# Designing a minibinder for a PEGA domain-containing protein

This site on a PEGA domain-containing protein from Burkholderiales mixes exposed tryptophans and a greasy helix with acidic and basic side chains. A binder must cover the nonpolar surface while accommodating charges that lose water as the interface closes. All structures and binding effects described here are computational predictions, not measurements.

Target sequence: MSKLIVQRHKAIWQDAARDYVILVDGKELGRVGNGSEIEIQIKPGTHTVQLKIDWCRSPKITITVATEQAITLDCGPNSTPLLALIYIIFLRKNYLWLRAN

Starting binder, 67 residues: SEIEELKEDNKDLKDAIYENRKKIMEFIKEIEAGNKLNSEKRMVFIWYKLKFFVHVAIYFIIYKKLQ

The binder meets the target with two helices. The first runs past target Trp55 and Arg18, while the second reaches target Trp13 and the helix bearing Leu85, Ile88 and Ile89. Substitutions are always in the binder, and each design is built on and compared with the running best, initially the starting sequence.

## Lys51Leu and Ile58Ala

Together, Lys51Leu and Ile58Ala are predicted to destabilize the complex. In the second helix, Lys51 forms salt bridges with target Asp15 and Asp54, which leucine cannot do. Ala58 still meets target Trp55 but falls short of Ile89. Either loss could be responsible.

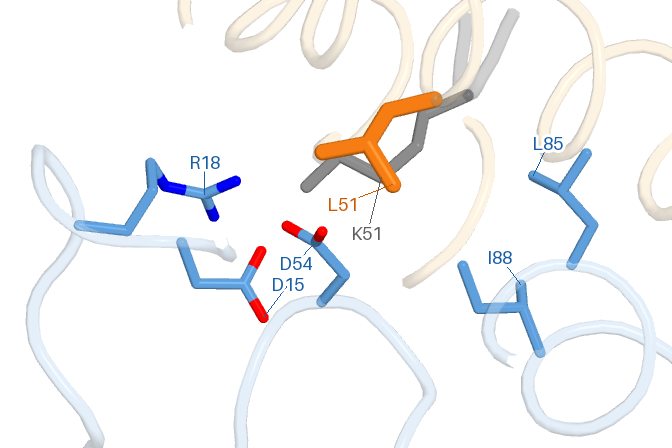
Lys51Leu near target Asp15, Asp54 and Ile88, with the old side chain gray, the new one orange and target residues blue. The close-ups each come from a single predicted structure, whose polar contacts are dashed; a bond that most other predictions lack is treated as absent in the text.

## Leu13Asn

Leu13Asn is also predicted to destabilize the complex. Leu13, in the first helix, rests against target Trp55, and with asparagine no reliable binding arrangement emerges. A polar amide is probably a poor cover for the indole ring.

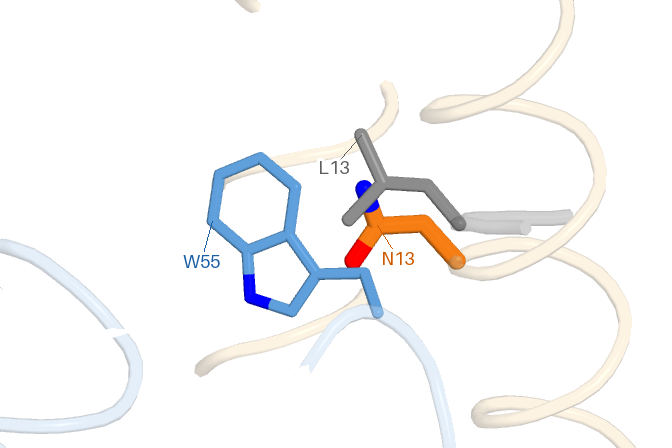
Leu13Asn beside target Trp55.

## Lys51Tyr

With Lys51Tyr, the prediction is a less stable complex. Tyrosine keeps contact with target Ile88 and hydrogen-bonds to Asp54, but the salt bridges disappear. A neutral hydroxyl seems an inadequate replacement for an ammonium group between carboxylates.

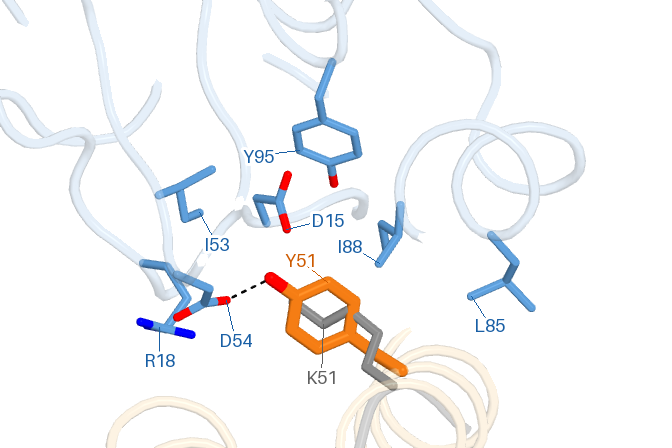
Lys51Tyr among target Asp15, Asp54 and Ile88.

## Asp12Ala, Leu50Asn and Lys51Arg

The combination of Asp12Ala, Leu50Asn and Lys51Arg is predicted to destabilize the complex. Arg51 preserves the salt bridges and hydrogen-bonds to target Tyr95, but leaves Ile88. Ala12 gives up aspartate's pairing with target Lys52 and Arg57, and Asn50 puts a polar group against Leu85. The binder also shifts, so arginine cannot be judged separately.

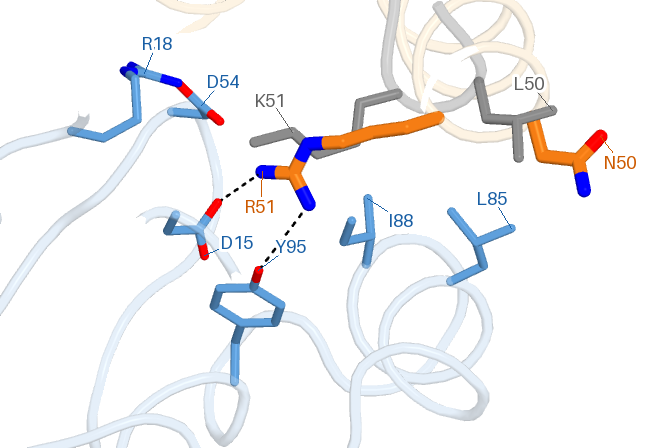
Lys51Arg and Leu50Asn near target Asp15, Asp54, Leu85 and Tyr95.

## Glu19Met and Val44Glu

Glu19Met with Val44Glu is predicted to stabilize the complex greatly, and this design becomes the running best. Val44 lies against target Trp13. Glu44 keeps that contact and also hydrogen-bonds to the backbone of target Ala16 and Ala17, where a carboxylate suits the loop's amide groups. Met19 only grazes target Arg18, which Glu19 contacted. Elsewhere, binder Asn20 and Trp47 gain hydrogen bonds to target Asp54 and Asp15, respectively. The backbone bonds are a plausible explanation, though neither substitution is tested alone.

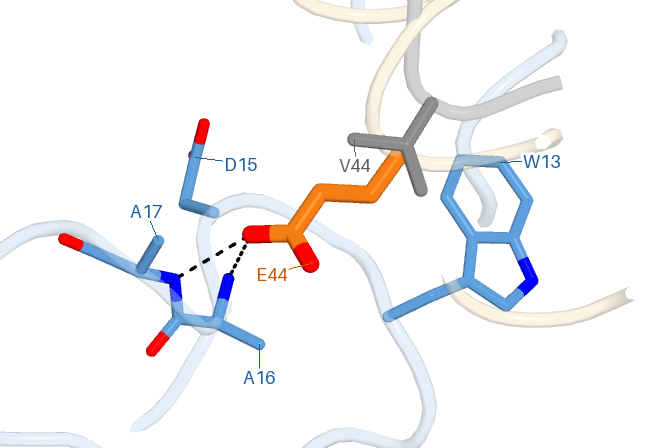
Val44Glu beside target Trp13, Ala16 and Ala17.

## Glu40Ala

Glu40Ala is predicted to stabilize the complex further and is carried forward. Glu40, in the second helix, lies against target Ile12, whereas alanine merely brushes Ile12 and Trp13. The benefit may come from removing a charge beside nonpolar surface, or from alanine's preference for helices.

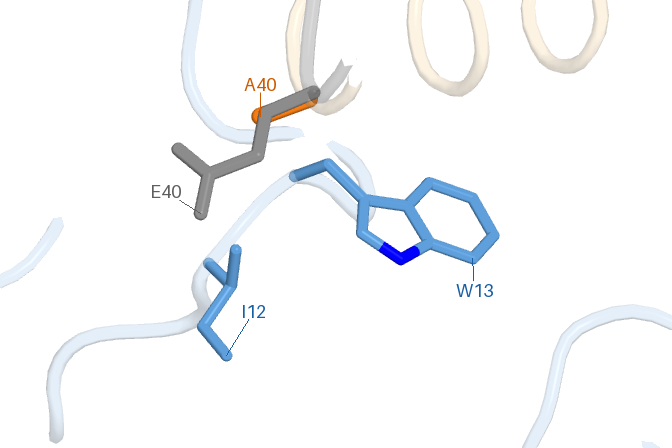
Glu40Ala near target Ile12 and Trp13.

## Lys23Leu, Leu50Ala and Ile62Val

Predicted stability is essentially unchanged by Lys23Leu, Leu50Ala and Ile62Val, so the running best stands. Leu23 stays against target Arg18 but loses lysine's hydrogen bond to the Ala17 backbone. Position 50 hardly reaches target Leu85 with either side chain, and Val62 lets go of Trp55. Binder Met19 gains contact with Arg18 while Glu44 loses Ala16, so gains and losses may cancel.

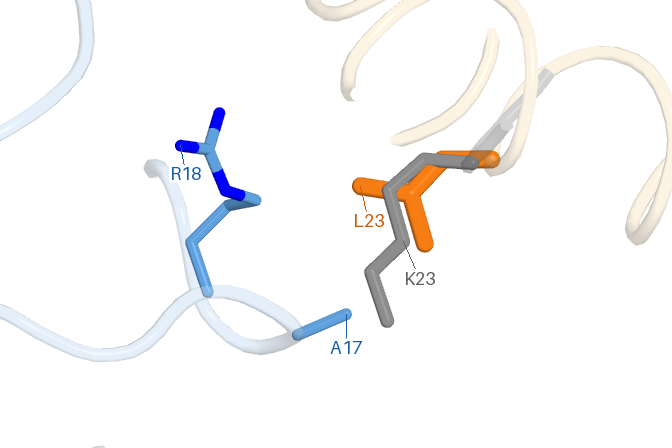
Lys23Leu beside target Ala17 and Arg18.

## Ile62Val

Alone, Ile62Val has no appreciable predicted effect on the complex and is not kept. The shorter side chain again loses target Trp55, suggesting that this contact contributes little.

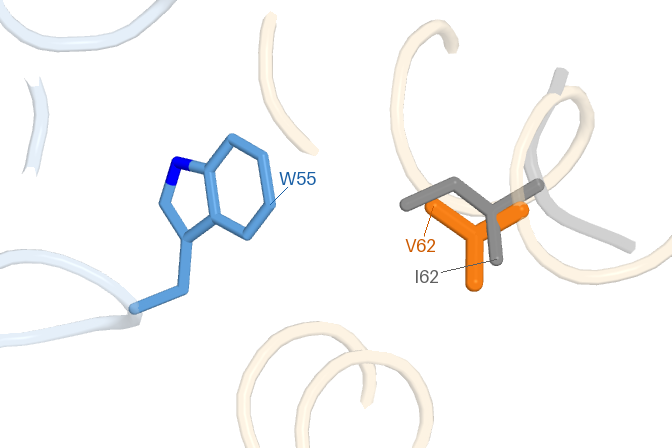
Ile62Val near target Trp55.

## Asn20Asp, Lys23Leu and Leu50Ala

Combining Asn20Asp, Lys23Leu and Leu50Ala is predicted to stabilize the complex, giving a new running best. Leu23 lies against target Ala17 and Arg18, removing a positive charge near the arginine, and Ala50 remains marginal to Leu85. These two substitutions brought no gain alongside Ile62Val, which points toward a role for Asp20. Yet Asp20 trades a hydrogen bond to target Asp54 for an unfavorable approach of like charges, so its contacts do not explain the result.

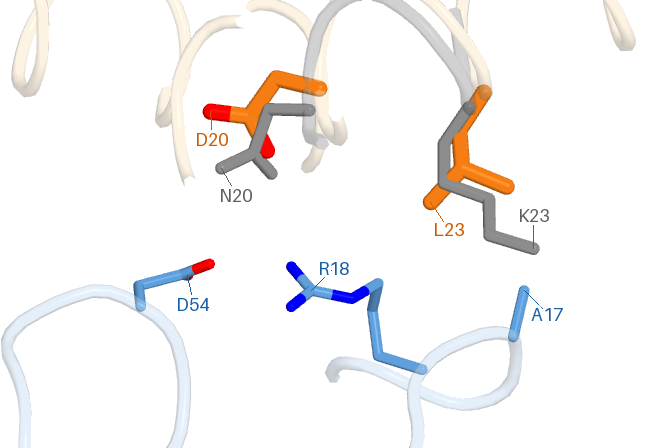
Lys23Leu and Asn20Asp near target Ala17, Arg18 and Asp54.

## Glu5Gln, Leu13Val and Ala40Leu

A less stable complex is predicted for Glu5Gln, Leu13Val and Ala40Leu together. Neutral Gln5 loses the salt bridge to target Lys93. Val13 still meets target Trp55 and Leu40 reaches Ile12, but binder Glu44 loses its hydrogen bond to the Ala17 backbone. The added nonpolar contact apparently does not offset the losses.

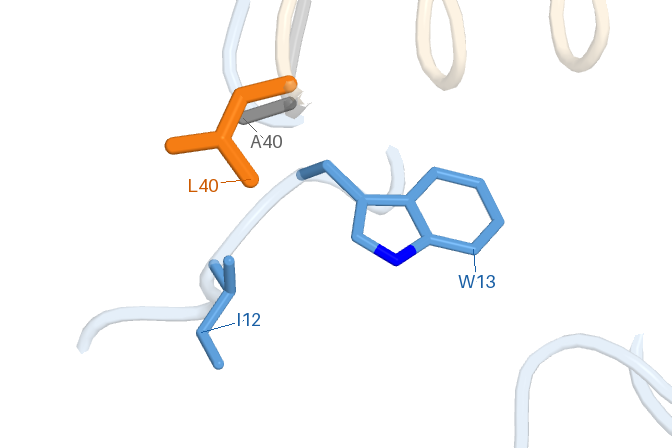
Ala40Leu near target Ile12 and Trp13.

## Leu13Ala, Val54Leu and Ile58Tyr

Leu13Ala, Val54Leu and Ile58Tyr are predicted to destabilize the complex severely, leaving no dependable placement of the binder. The original side chains cover target Trp55 and Ile89. Alanine may leave a gap, while leucine and tyrosine may crowd their neighbors.

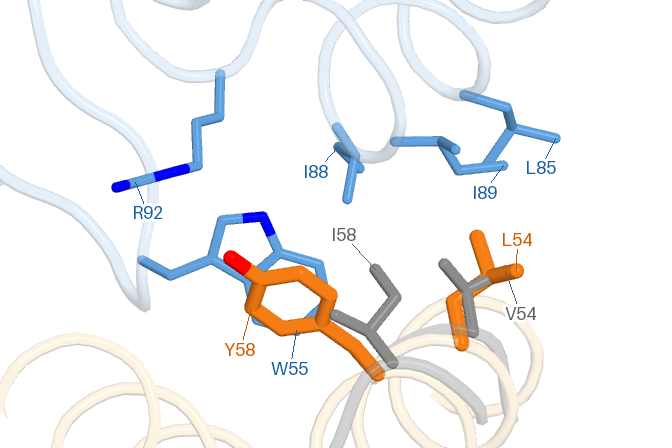
Val54Leu and Ile58Tyr near target Trp55, Ile88 and Ile89.

## Met19Glu, Met25Ile and Ser39Glu

Met19Glu, Met25Ile and Ser39Glu leave predicted stability about the same and are not retained. Positions 25 and 39 have no persistent contact with the target, and Glu19 lies against target Arg18 as methionine does. Tolerance of this reversion suggests that Val44Glu supplied most of the earlier large gain.

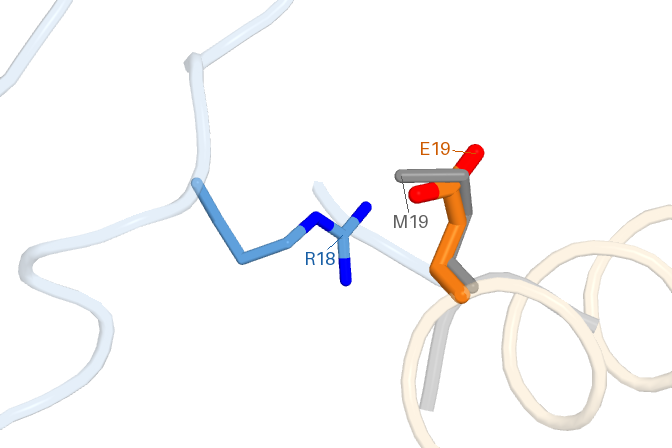
Met19Glu beside target Arg18.

## Asp12Val, Leu13Phe and Tyr48Gly

The design carrying Asp12Val, Leu13Phe and Tyr48Gly is predicted to destabilize the complex sharply. Its binding geometry is uncertain, so only the old contacts offer clues. Valine cannot form Asp12's salt bridges to target Lys52 and Arg57, and phenylalanine may fit poorly against Trp55. Glycine removes a ring that covers target Asp15, Ala17 and Arg18, and may also loosen the helix.

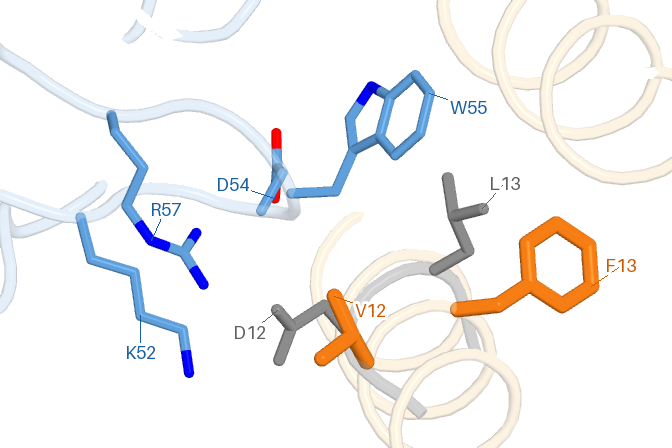
Asp12Val and Leu13Phe, overlaid on the earlier design's pose, near target Lys52, Trp55 and Arg57.

## Leu23Ile

Leu23Ile is predicted to destabilize the complex. Isoleucine keeps target Arg18 but loses Ala17, and binder Tyr48 loses both its Asp15 contact and its hydrogen bond to the Ala17 backbone. Because these side chains are isomers, shape is the likely cause: branching nearer the backbone may disturb the fit against this loop.

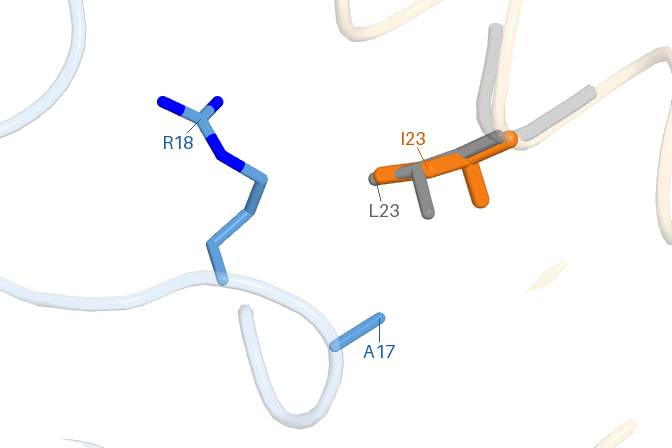
Leu23Ile beside target Ala17 and Arg18.

## Ala50Leu and Lys51Glu

A large destabilization is predicted for Ala50Leu with Lys51Glu. Leu50 regains contact with target Leu85, and Glu51 pairs with Arg18, but its negative charge now sits beside Asp15 and Asp54. That repulsion probably dominates, consistent with the other designs that remove the positive charge here.

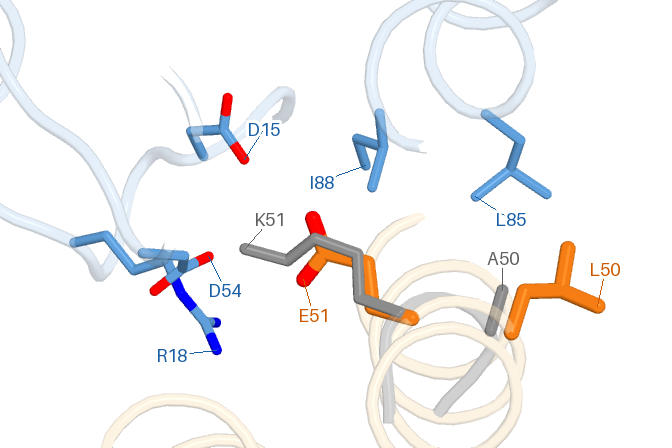
Lys51Glu and Ala50Leu near target Asp15, Arg18, Asp54 and Leu85.

## Asp12Gln, Tyr48Arg and Val54Leu

Asp12Gln, Tyr48Arg and Val54Leu are predicted to destabilize the complex strongly, and no trustworthy bound structure results. Gln12 lacks the charge to pair with target Lys52 and Arg57, Arg48 could repel Arg18, and Leu54 may crowd Ile89. Their separate effects are unknown.

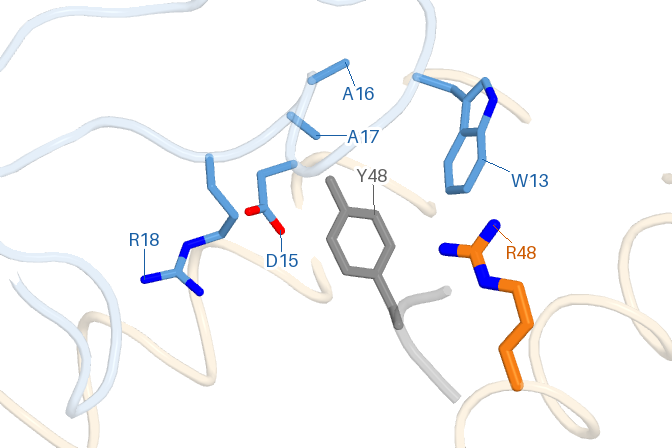
Tyr48Arg, overlaid on the earlier design's pose, near target Asp15, Ala17 and Arg18.

## Leu13Ser

Leu13Ser alone is enough for a large predicted destabilization. Serine scarcely reaches target Trp55, while binder Tyr48 loses contact with Ala17 and Ile58 with Ile89. As with asparagine, a polar replacement seems unable to supply the nonpolar cover that steadies the wider interface.

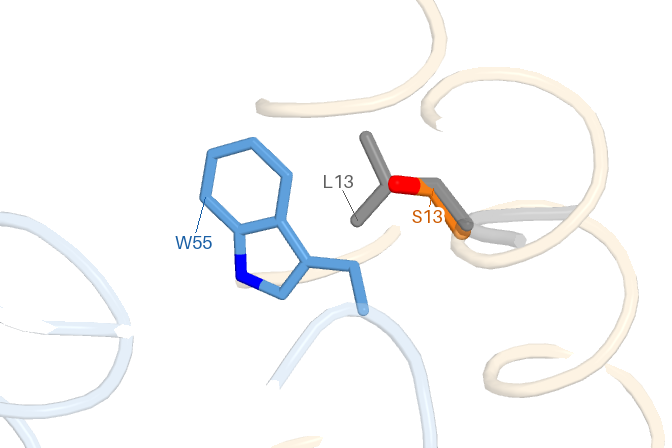
Leu13Ser beside target Trp55.

## The final design

The best design overall carries Glu19Met, Asn20Asp, Lys23Leu, Glu40Ala, Val44Glu and Leu50Ala. Its interface is modelled with confidence, and its complex is predicted to be far more stable than the starting one.

Final sequence: SEIEELKEDNKDLKDAIYMDRKLIMEFIKEIEAGNKLNSAKRMEFIWYKAKFFVHVAIYFIIYKKLQ

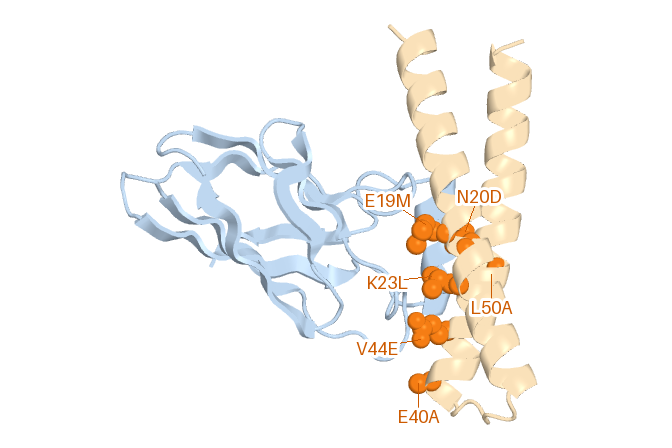
The final complex, with the target pale blue, the binder pale orange and side chains that differ from the start shown as orange spheres.

## What this target wants from a binder

The predictions favor leucine at binder position 13 against target Trp55, and lysine at 51 between target Asp15 and Asp54. Along the target's Ala16–Arg18 loop, they favor glutamate at 44 for backbone hydrogen bonding and leucine over isoleucine at 23. Alanine is preferred to glutamate at 40.

Binder Trp47, never varied, spans target Trp13 and the nonpolar helix. Evidence from combined substitutions also supports keeping an acid at binder position 12 for target Lys52 and Arg57, tyrosine at 48 over the loop, and Val54 and Ile58 against target Ile89. Binder positions 19, 25, 39 and 62 tolerate the alternatives tried.

Above all, the predictions argue against a polar side chain at position 13 and against neutralizing or reversing the charge at 51.